# Mutating an antibody Fv against an SLH domain-containing protein

The starting design was an antibody Fv, with heavy (HC) and light (LC) variable domains, modelled against an SLH domain-containing protein from Bacillota. All statements about binding here come from computed structures and outcomes, with no experiment behind them.

Target: MTREQMAVLLYRYAGYQMADTIDRAPLDSFPDSSKVSDWAYEAMSWAVAQGILTGSANGTVIMLNPTGSATRAELATVLMRYQER

Starting design: VH: DVQLQESGPSLVKPSQTLSLTCSVTGDSVSRKYWSWIRKFPGNRLEYMGYVNLSGSPSYNPSLKSRISITRDTSKNQYYLDLNSVTTEDTATYYCANYAPFYWGQGTLVTVSA VL: DIVLTQSPATLSVTPGNSVSLSCRASQSVKRFLHWYQQKSHESPRLLIKYGTELDSGIPSRFRGRGRGTRFRLSINSVETEDFGMYFCQQSFKTPHTFGGGTKLEIK

This is the structural model for those sequences.
């Protein structure tokens, strides 16, 4: 599962929970924002705005890494952050 | 429910700094991206900039070095400073979330000698 | 910056009639186009988000359509409370930008 797929699943889950999914963050400030699929853009923007996804370091630059693999540990961290919100 | 309330002076002299406060209730200022928008006479709206979850700002290039957006998490507030104002900065100023889907009530600031 | 052009600038209507407002973007904003109503001495009120989604509590006589560069806001059977300014706004690219507005006024 990619990181952008994980964001979409959480976004859909938050919608079922009637949670607030209104907030967005800019993605165009990340160097790799063009790699975000059109179908995932809204969910990624929401997840960044919620602090659920914080980006990953690549040297001195923070990247979205939308096509990167989401690990089981990363999924657990993201779910914990969502539940703590 | 999140509520946003602007406060600050309604009259500022040219060349001075316009300083406004947004007080946030119903959520923590550190949990969302927050923005400032202004509406000029004649109904033109301008998105001025925002502050992110870590307190780092991003500004509309049209305002460049004149603008500063900061926050104070202990007071649950964020701020707008606009330097070297002219009469062309006369506008109603709003605080809002990032999008901006929800807005404060707005405060009219007049820049006049 | 993405320029949003709203037309007409002013629209005069008798209550009970239907109207359609236009917003055109200088480049595609996909579905990241939103509509606001602003009455005198009030803050903007979100009506439609993402081109077509009615915000909570907004009457069903409001309808949004479009994507890409061409968007419309329709109001079926305009009510007296609907008069005021209407703005479109894009959130696809920073800086976010607003249209110049359409004033809806009583005929």

Numbering is sequential along each chain. Antibody residues carry HC or LC, and unprefixed residues belong to the target.

HC Tyr33, HC Tyr50 and HC Tyr98 gathered around the target loop running from Arg24 to Pro26. HC Lys32 formed salt bridges with Asp20 and Asp23, while HC Phe101 and HC Tyr102 lay against Ile22. LC Tyr50 hydrogen-bonded to Arg24 and LC Thr94 to Asp28. On the target's helical surface, LC Lys30 paired with Asp38, and LC Phe32 rested on Tyr41 and Glu42.

## Step 1: LC F32K

LC F32K, in CDR-L1, gave a predicted loss. The phenylalanine had covered Tyr41 and Glu42, whereas the lysine variant could not be placed reliably. A charged tip may have suited the aromatic surface poorly, despite the nearby glutamate. The starting design remained the parent sequence.

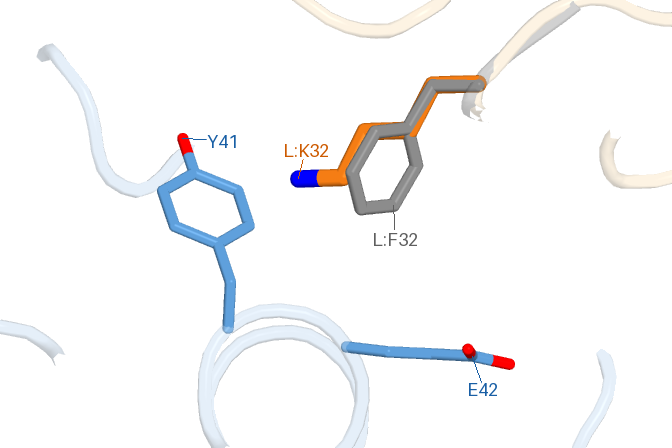
LC F32K is laid onto the earlier pose, with the old side chain gray, the new one orange, and target Tyr41 and Glu42 blue. Dashes in these pictures mark polar contacts in a single prediction; some don't hold up in repeat predictions, and the text doesn't count them.

## Step 2: LC F32M/H96T

LC F32M/H96T produced a large predicted gain and became the parent sequence. Methionine, nonpolar and flexible, kept the contact with Tyr41 but left Glu42. Neither residue at LC 96, in CDR-L3, touched the target consistently. Elsewhere, HC Arg31 gained a backbone hydrogen bond to Arg85, and HC Ala99 met Arg24. The Fv may have settled differently, but neither mutation could be credited alone.

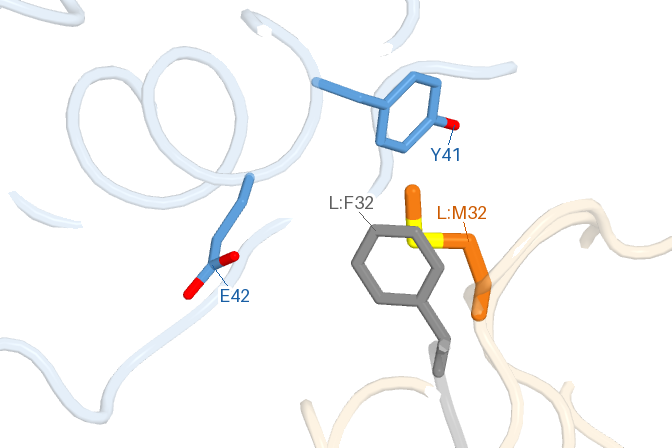
LC F32M is shown with target Tyr41 and Glu42.

## Step 3: HC R31L/L53F and LC Y50Q

A predicted loss followed HC R31L/L53F with LC Y50Q, and the set was discarded. Leucine in CDR-H1 removed a like-charge pairing with Arg85 but also lost the hydrogen bond. Phenylalanine in CDR-H2 only grazed Val48 and Ala49, and HC Tyr33 lost contact with Ala49. Glutamine in CDR-L2 still met Glu42 but no longer bonded to Arg24. Any of these changes could have contributed.

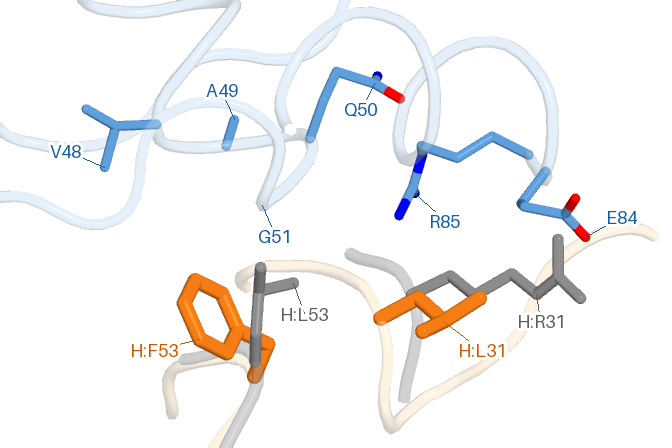
HC R31L/L53F is shown with target Val48 to Gly51, Glu84 and Arg85.

## Step 4: HC Y33W and LC Y50F

Combining HC Y33W with LC Y50F brought a predicted loss, so the parent sequence stood. Tryptophan kept the CDR-H1 contacts with Ala25, Pro26 and Ala49 and added a hydrogen bond to the Ala49 backbone. Phenylalanine preserved the packing against Arg24 and Glu42 but lacked the hydroxyl that had bonded to Arg24. That missing bond was a plausible cause, though it was not isolated.

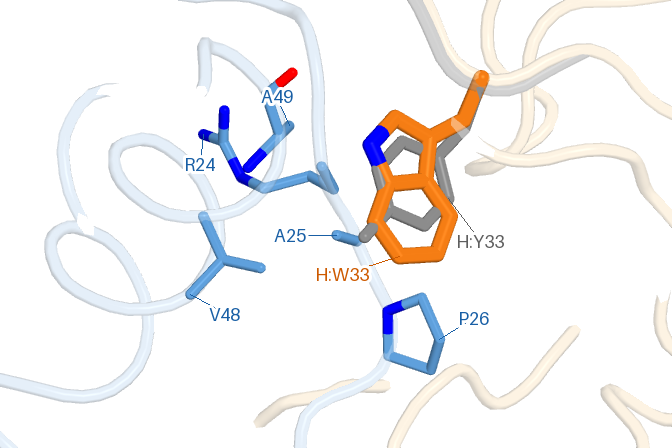
HC Y33W is shown with target Arg24 to Pro26, Val48 and Ala49.

## Step 5: LC F92Y

LC F92Y left the prediction essentially unchanged and was not adopted. Both rings at this CDR-L3 position leaned on Tyr41, and the added hydroxyl found no target partner.

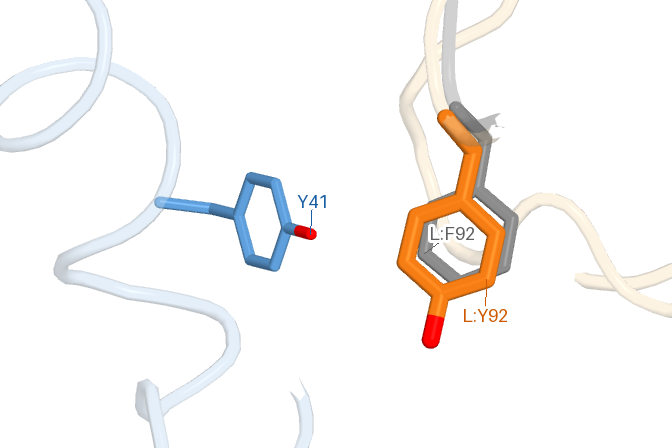
LC F92Y appears beside target Tyr41.

## Step 6: HC Y33R and LC F92W/K93E

HC Y33R with LC F92W/K93E led to a large predicted loss and was dropped. HC Tyr33 had covered Ala25, Pro26 and Ala49, LC Phe92 had met Tyr41, and LC Lys93 had brushed Asp28. The variant had no dependable pose. Arginine on a nonpolar patch was a reasonable suspect, but the other mutations could not be excluded.

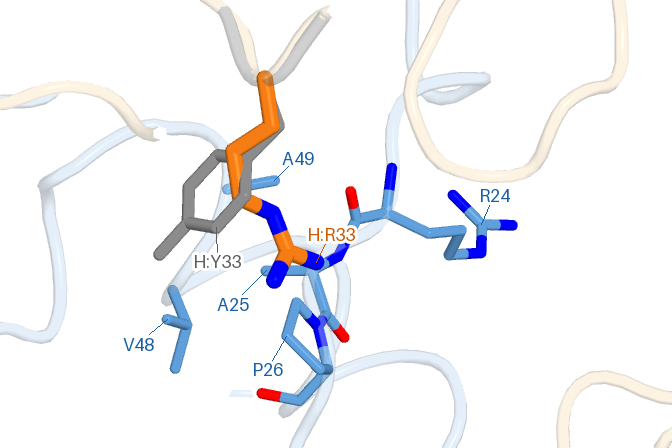
HC Y33R is laid onto the earlier pose near target Arg24 to Pro26, Val48 and Ala49.

## Step 7: HC L53I

HC L53I was set aside after a predicted loss. Both isomers skimmed the stretch from Val48 to Gly51, and LC Arg67 even gained a salt bridge with Asp38. The contacts did not explain the result.

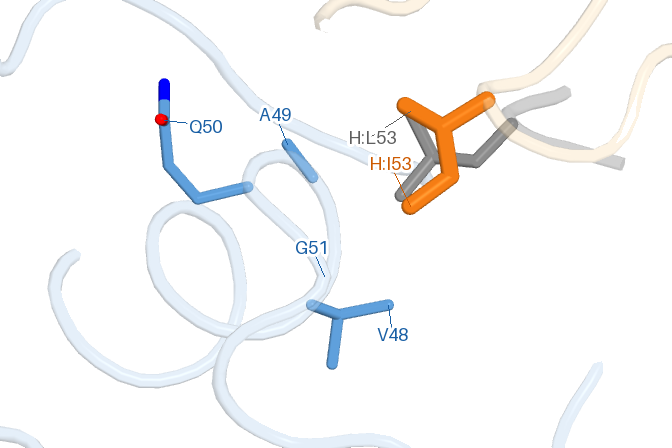
HC L53I is shown with target Val48 to Gly51.

## Step 8: HC Y50R

With HC Y50R, the predicted loss was large, and tyrosine was retained. Its ring had lain against Pro26 from CDR-H2, whereas the arginine variant had no trustworthy placement. Aromatic faces pack well against proline, and a flexible, charged side chain probably could not supply that fit.

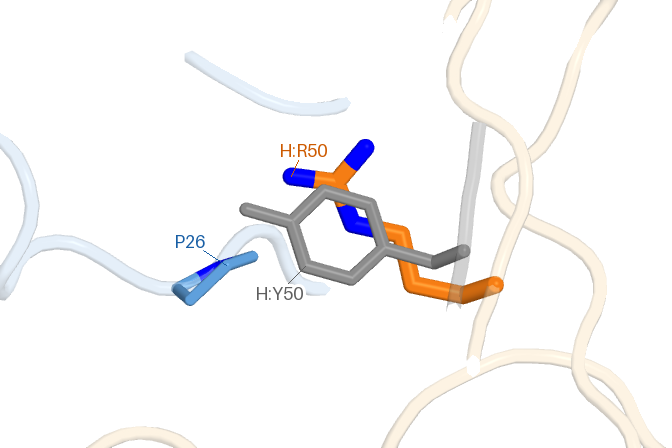
HC Y50R appears beside target Pro26.

## Step 9: HC A99G

HC A99G, in CDR-H3, resulted in a predicted loss and was not kept. Alanine had pressed against Arg24, which glycine scarcely reached. HC Arg31 also lost its bond and packing with Arg85, and HC Asn97 its hydrogen bond to Asp23. Glycine may have loosened the loop, spreading the effect beyond the missing methyl group.

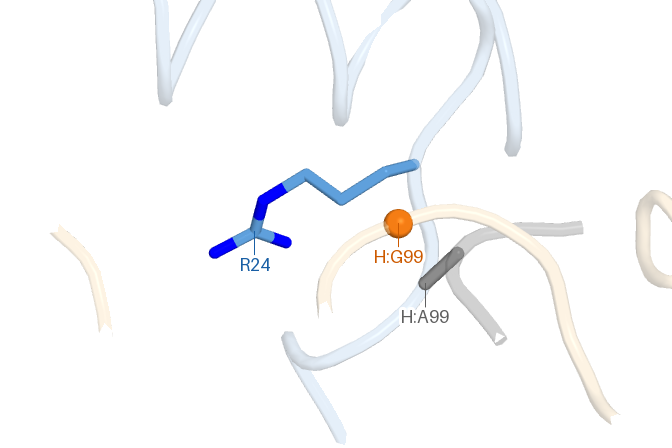
HC A99G appears beside target Arg24.

## Step 10: LC T94S

LC T94S made no appreciable difference to the prediction, and threonine stayed. Serine preserved both the backbone and side-chain hydrogen bonds from CDR-L3 to Asp28, suggesting that the hydroxyl mattered more than the methyl. Some packing on Asp28, Tyr41 and Arg85 disappeared, while LC Arg67 gained a salt bridge with Asp38.

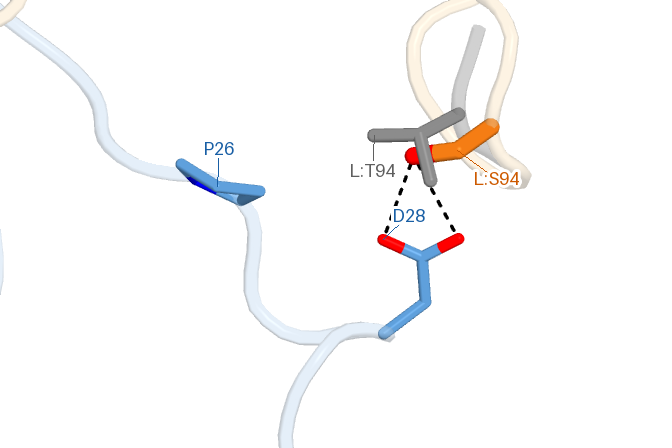
LC T94S is shown with target Pro26 and Asp28.

## Step 11: HC F101K

HC F101K yielded a predicted gain and joined the parent sequence. Phenylalanine at this CDR-H3 position had touched Ile22 and Arg24. Lysine kept only Ile22, presumably through its hydrocarbon stem, and formed no salt bridge. HC Tyr102 switched its hydrogen bond from Asp23 to Asp20, and LC Thr94 reached Pro26, while HC Asn97 lost its bond to Asp23 and HC Ala99 its packing on Arg24. The gain may have reflected this rearrangement or a general attraction to the acidic loop.

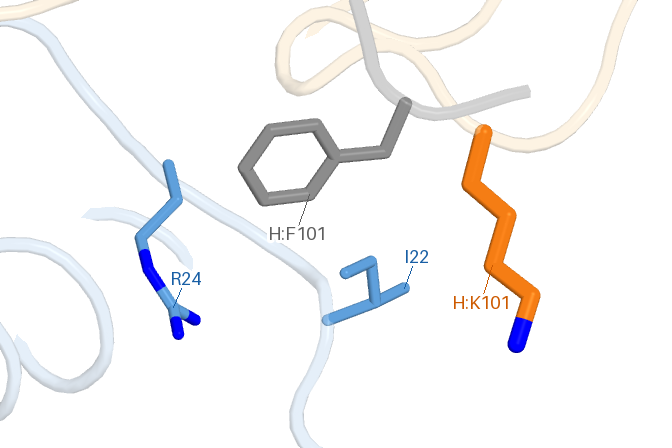
HC F101K is shown with target Ile22 and Arg24.

## Step 12: HC K32R and LC K30R/F92Y

HC K32R with LC K30R/F92Y gave a predicted gain, and all were carried forward. In the parent sequence, HC Lys32 had paired only with Asp23, but arginine bridged to Asp20 as well. LC Arg30 kept the salt bridge with Asp38 and added hydrogen bonds to the backbone of Ser34 and Val36. LC Tyr92 stayed on Tyr41, and LC Arg31 gained packing on Asp38.

Arginine's broad guanidinium group can engage several acceptors at once. Because LC F92Y alone had been neutral, the arginines were the likelier source of the gain, although their shares were unknown.

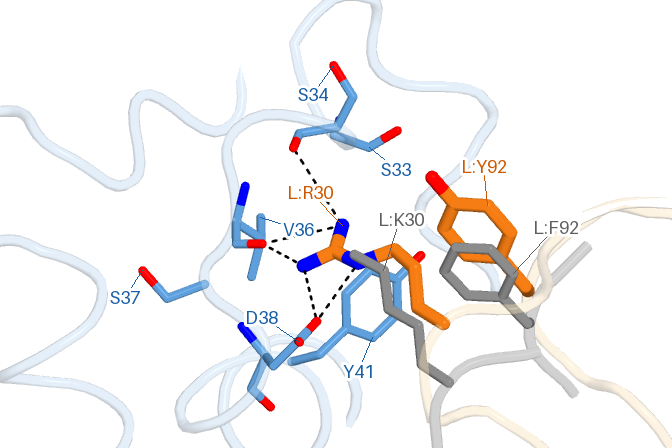
LC K30R/F92Y is shown with target Ser34, Val36, Asp38 and Tyr41.

## Step 13: HC R32Y and LC Y50R

A large predicted loss ruled out HC R32Y with LC Y50R. HC Tyr32 touched Asp23 but could form neither aspartate salt bridge. LC Arg50 traded the hydrogen bond to Arg24 for a salt bridge with Glu42 and a bond to the Asp38 backbone, while LC Arg30 lost its bond to Ser34. The new interactions apparently failed to compensate for those removed.

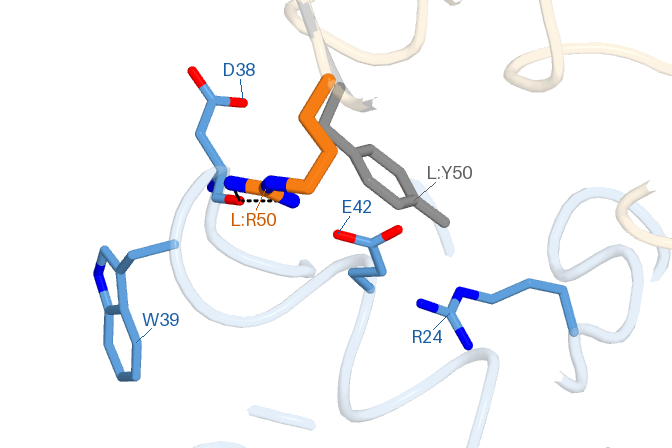
LC Y50R is shown with target Arg24, Asp38, Trp39 and Glu42.

## Step 14: HC L53T

The prediction held about level with HC L53T, so leucine remained. Its glancing contact with Val48 to Gly51 shrank to a light touch on Ala49. This peripheral position seemed not to need a large nonpolar side chain, which left the earlier loss with isoleucine unexplained.

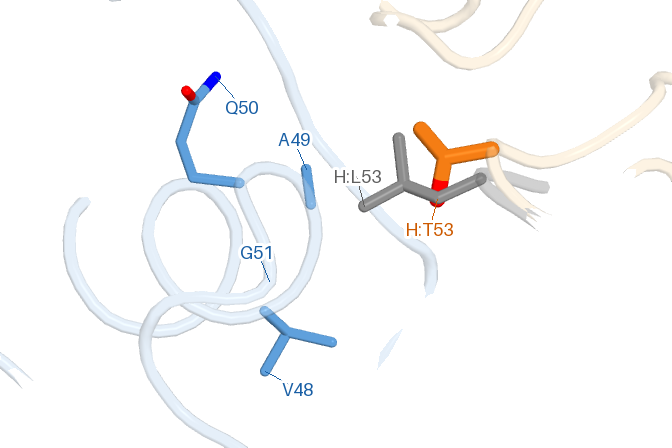
HC L53T is shown with target Val48 to Gly51.

## Step 15: HC R32K and LC R30T

HC R32K with LC R30T incurred a predicted loss, and both arginines were retained. Lysine held Asp23 but released Asp20. Threonine hardly reached Asp38 and made no bonds to Ser34 or Val36, although LC Arg31 gained a salt bridge with Glu42. The result again suggested a benefit from arginine's reach without separating the positions.

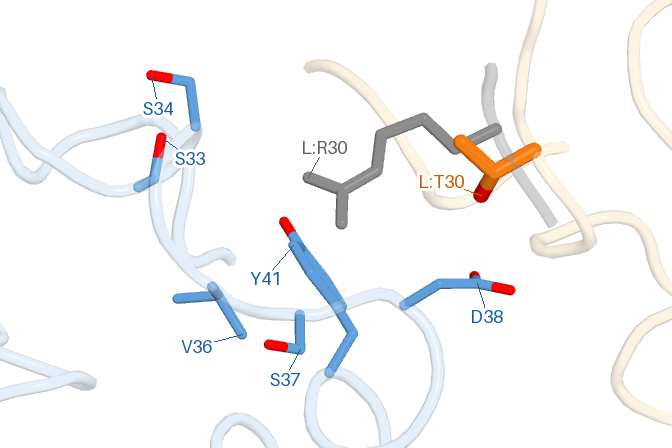
LC R30T is shown with target Ser34, Val36, Asp38 and Tyr41.

## Step 16: LC Y50E

LC Y50E was roughly neutral in the prediction and was not taken forward. Glutamate replaced the hydrogen bond to Arg24 with a salt bridge but brought a negative charge against Glu42. Attraction and repulsion may have cancelled.

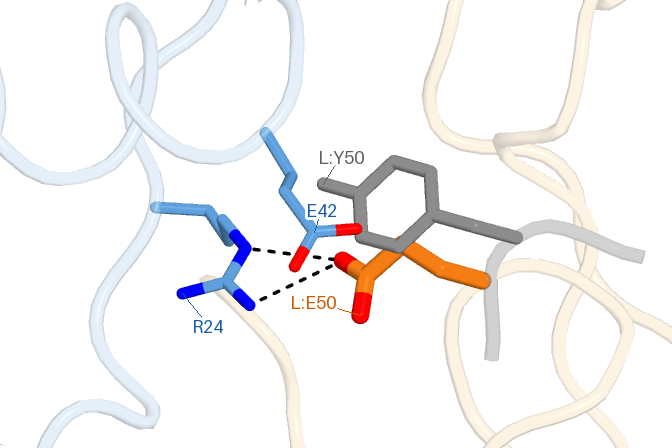
LC Y50E is shown with target Arg24 and Glu42.

## Step 17: HC Y33D/A99R

HC Y33D/A99R suffered a large predicted loss and was rejected. The tyrosine had covered Ala25, Pro26 and Ala49, while the alanine had only brushed Ile22. No reliable arrangement emerged for the variant. A charge on the nonpolar patch, crowding in CDR-H3, or both could have been responsible.

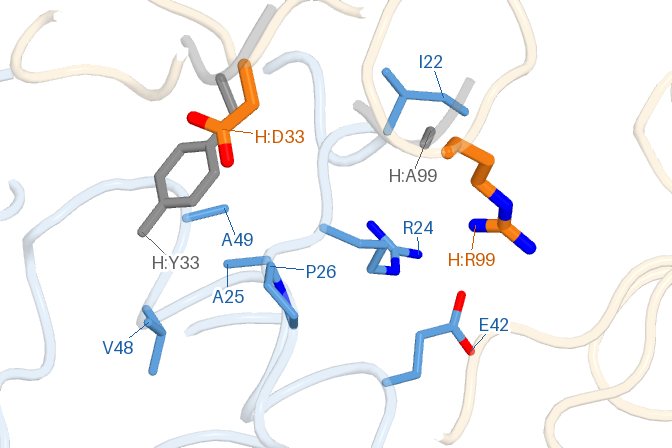
HC Y33D/A99R is shown with target Ile22, Arg24 to Pro26, Glu42, Val48 and Ala49.

## The final design

The best design came from step 12 and carried HC K32R/F101K and LC K30R/F32M/F92Y/H96T. It showed a large predicted gain over the start, with a confidently modelled interface.

Final design: VH: DVQLQESGPSLVKPSQTLSLTCSVTGDSVSRRYWSWIRKFPGNRLEYMGYVNLSGSPSYNPSLKSRISITRDTSKNQYYLDLNSVTTEDTATYYCANYAPKYWGQGTLVTVSA VL: DIVLTQSPATLSVTPGNSVSLSCRASQSVRRMLHWYQQKSHESPRLLIKYGTELDSGIPSRFRGRGRGTRFRLSINSVETEDFGMYFCQQSYKTPTTFGGGTKLEIK

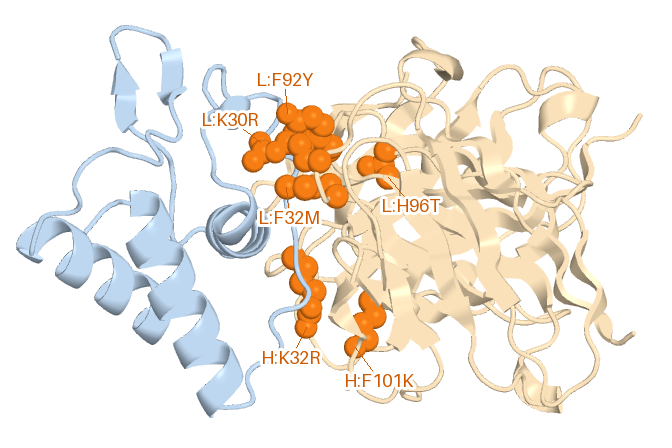
The final complex shows the target in pale blue, the Fv in pale orange and the mutated side chains as orange spheres.

## What this target wants from a binder

The predictions favored an aromatic center, with HC Tyr33, HC Tyr50 and HC Tyr98 around the target's Pro26. Every variant that put a charge at HC 33 or HC 50 showed a large predicted loss, although only HC 50 was tested alone. Against Tyr41, the favored design used methionine at LC 32, introduced together with LC Thr96, and lysine at LC 32 fared poorly. Phenylalanine and tyrosine served about equally at LC 92.

At the acidic flanks, the predictions favored arginines at HC 32, facing Asp20 and Asp23, and at LC 30, facing Asp38 and the nearby backbone. Lysine was preferred to phenylalanine at HC 101, beside Ile22. Asp28 accepted either threonine or serine at LC 94, and Arg24 appeared to want a polar partner at LC 50, supplied by tyrosine or glutamate.

The changes to avoid, by these predictions, were charging the aromatic center, placing glycine at HC 99 and, on evidence from combined mutations only, giving up the flanking salt bridges or the bond to Arg24. Varying the peripheral HC 53 offered no predicted gain.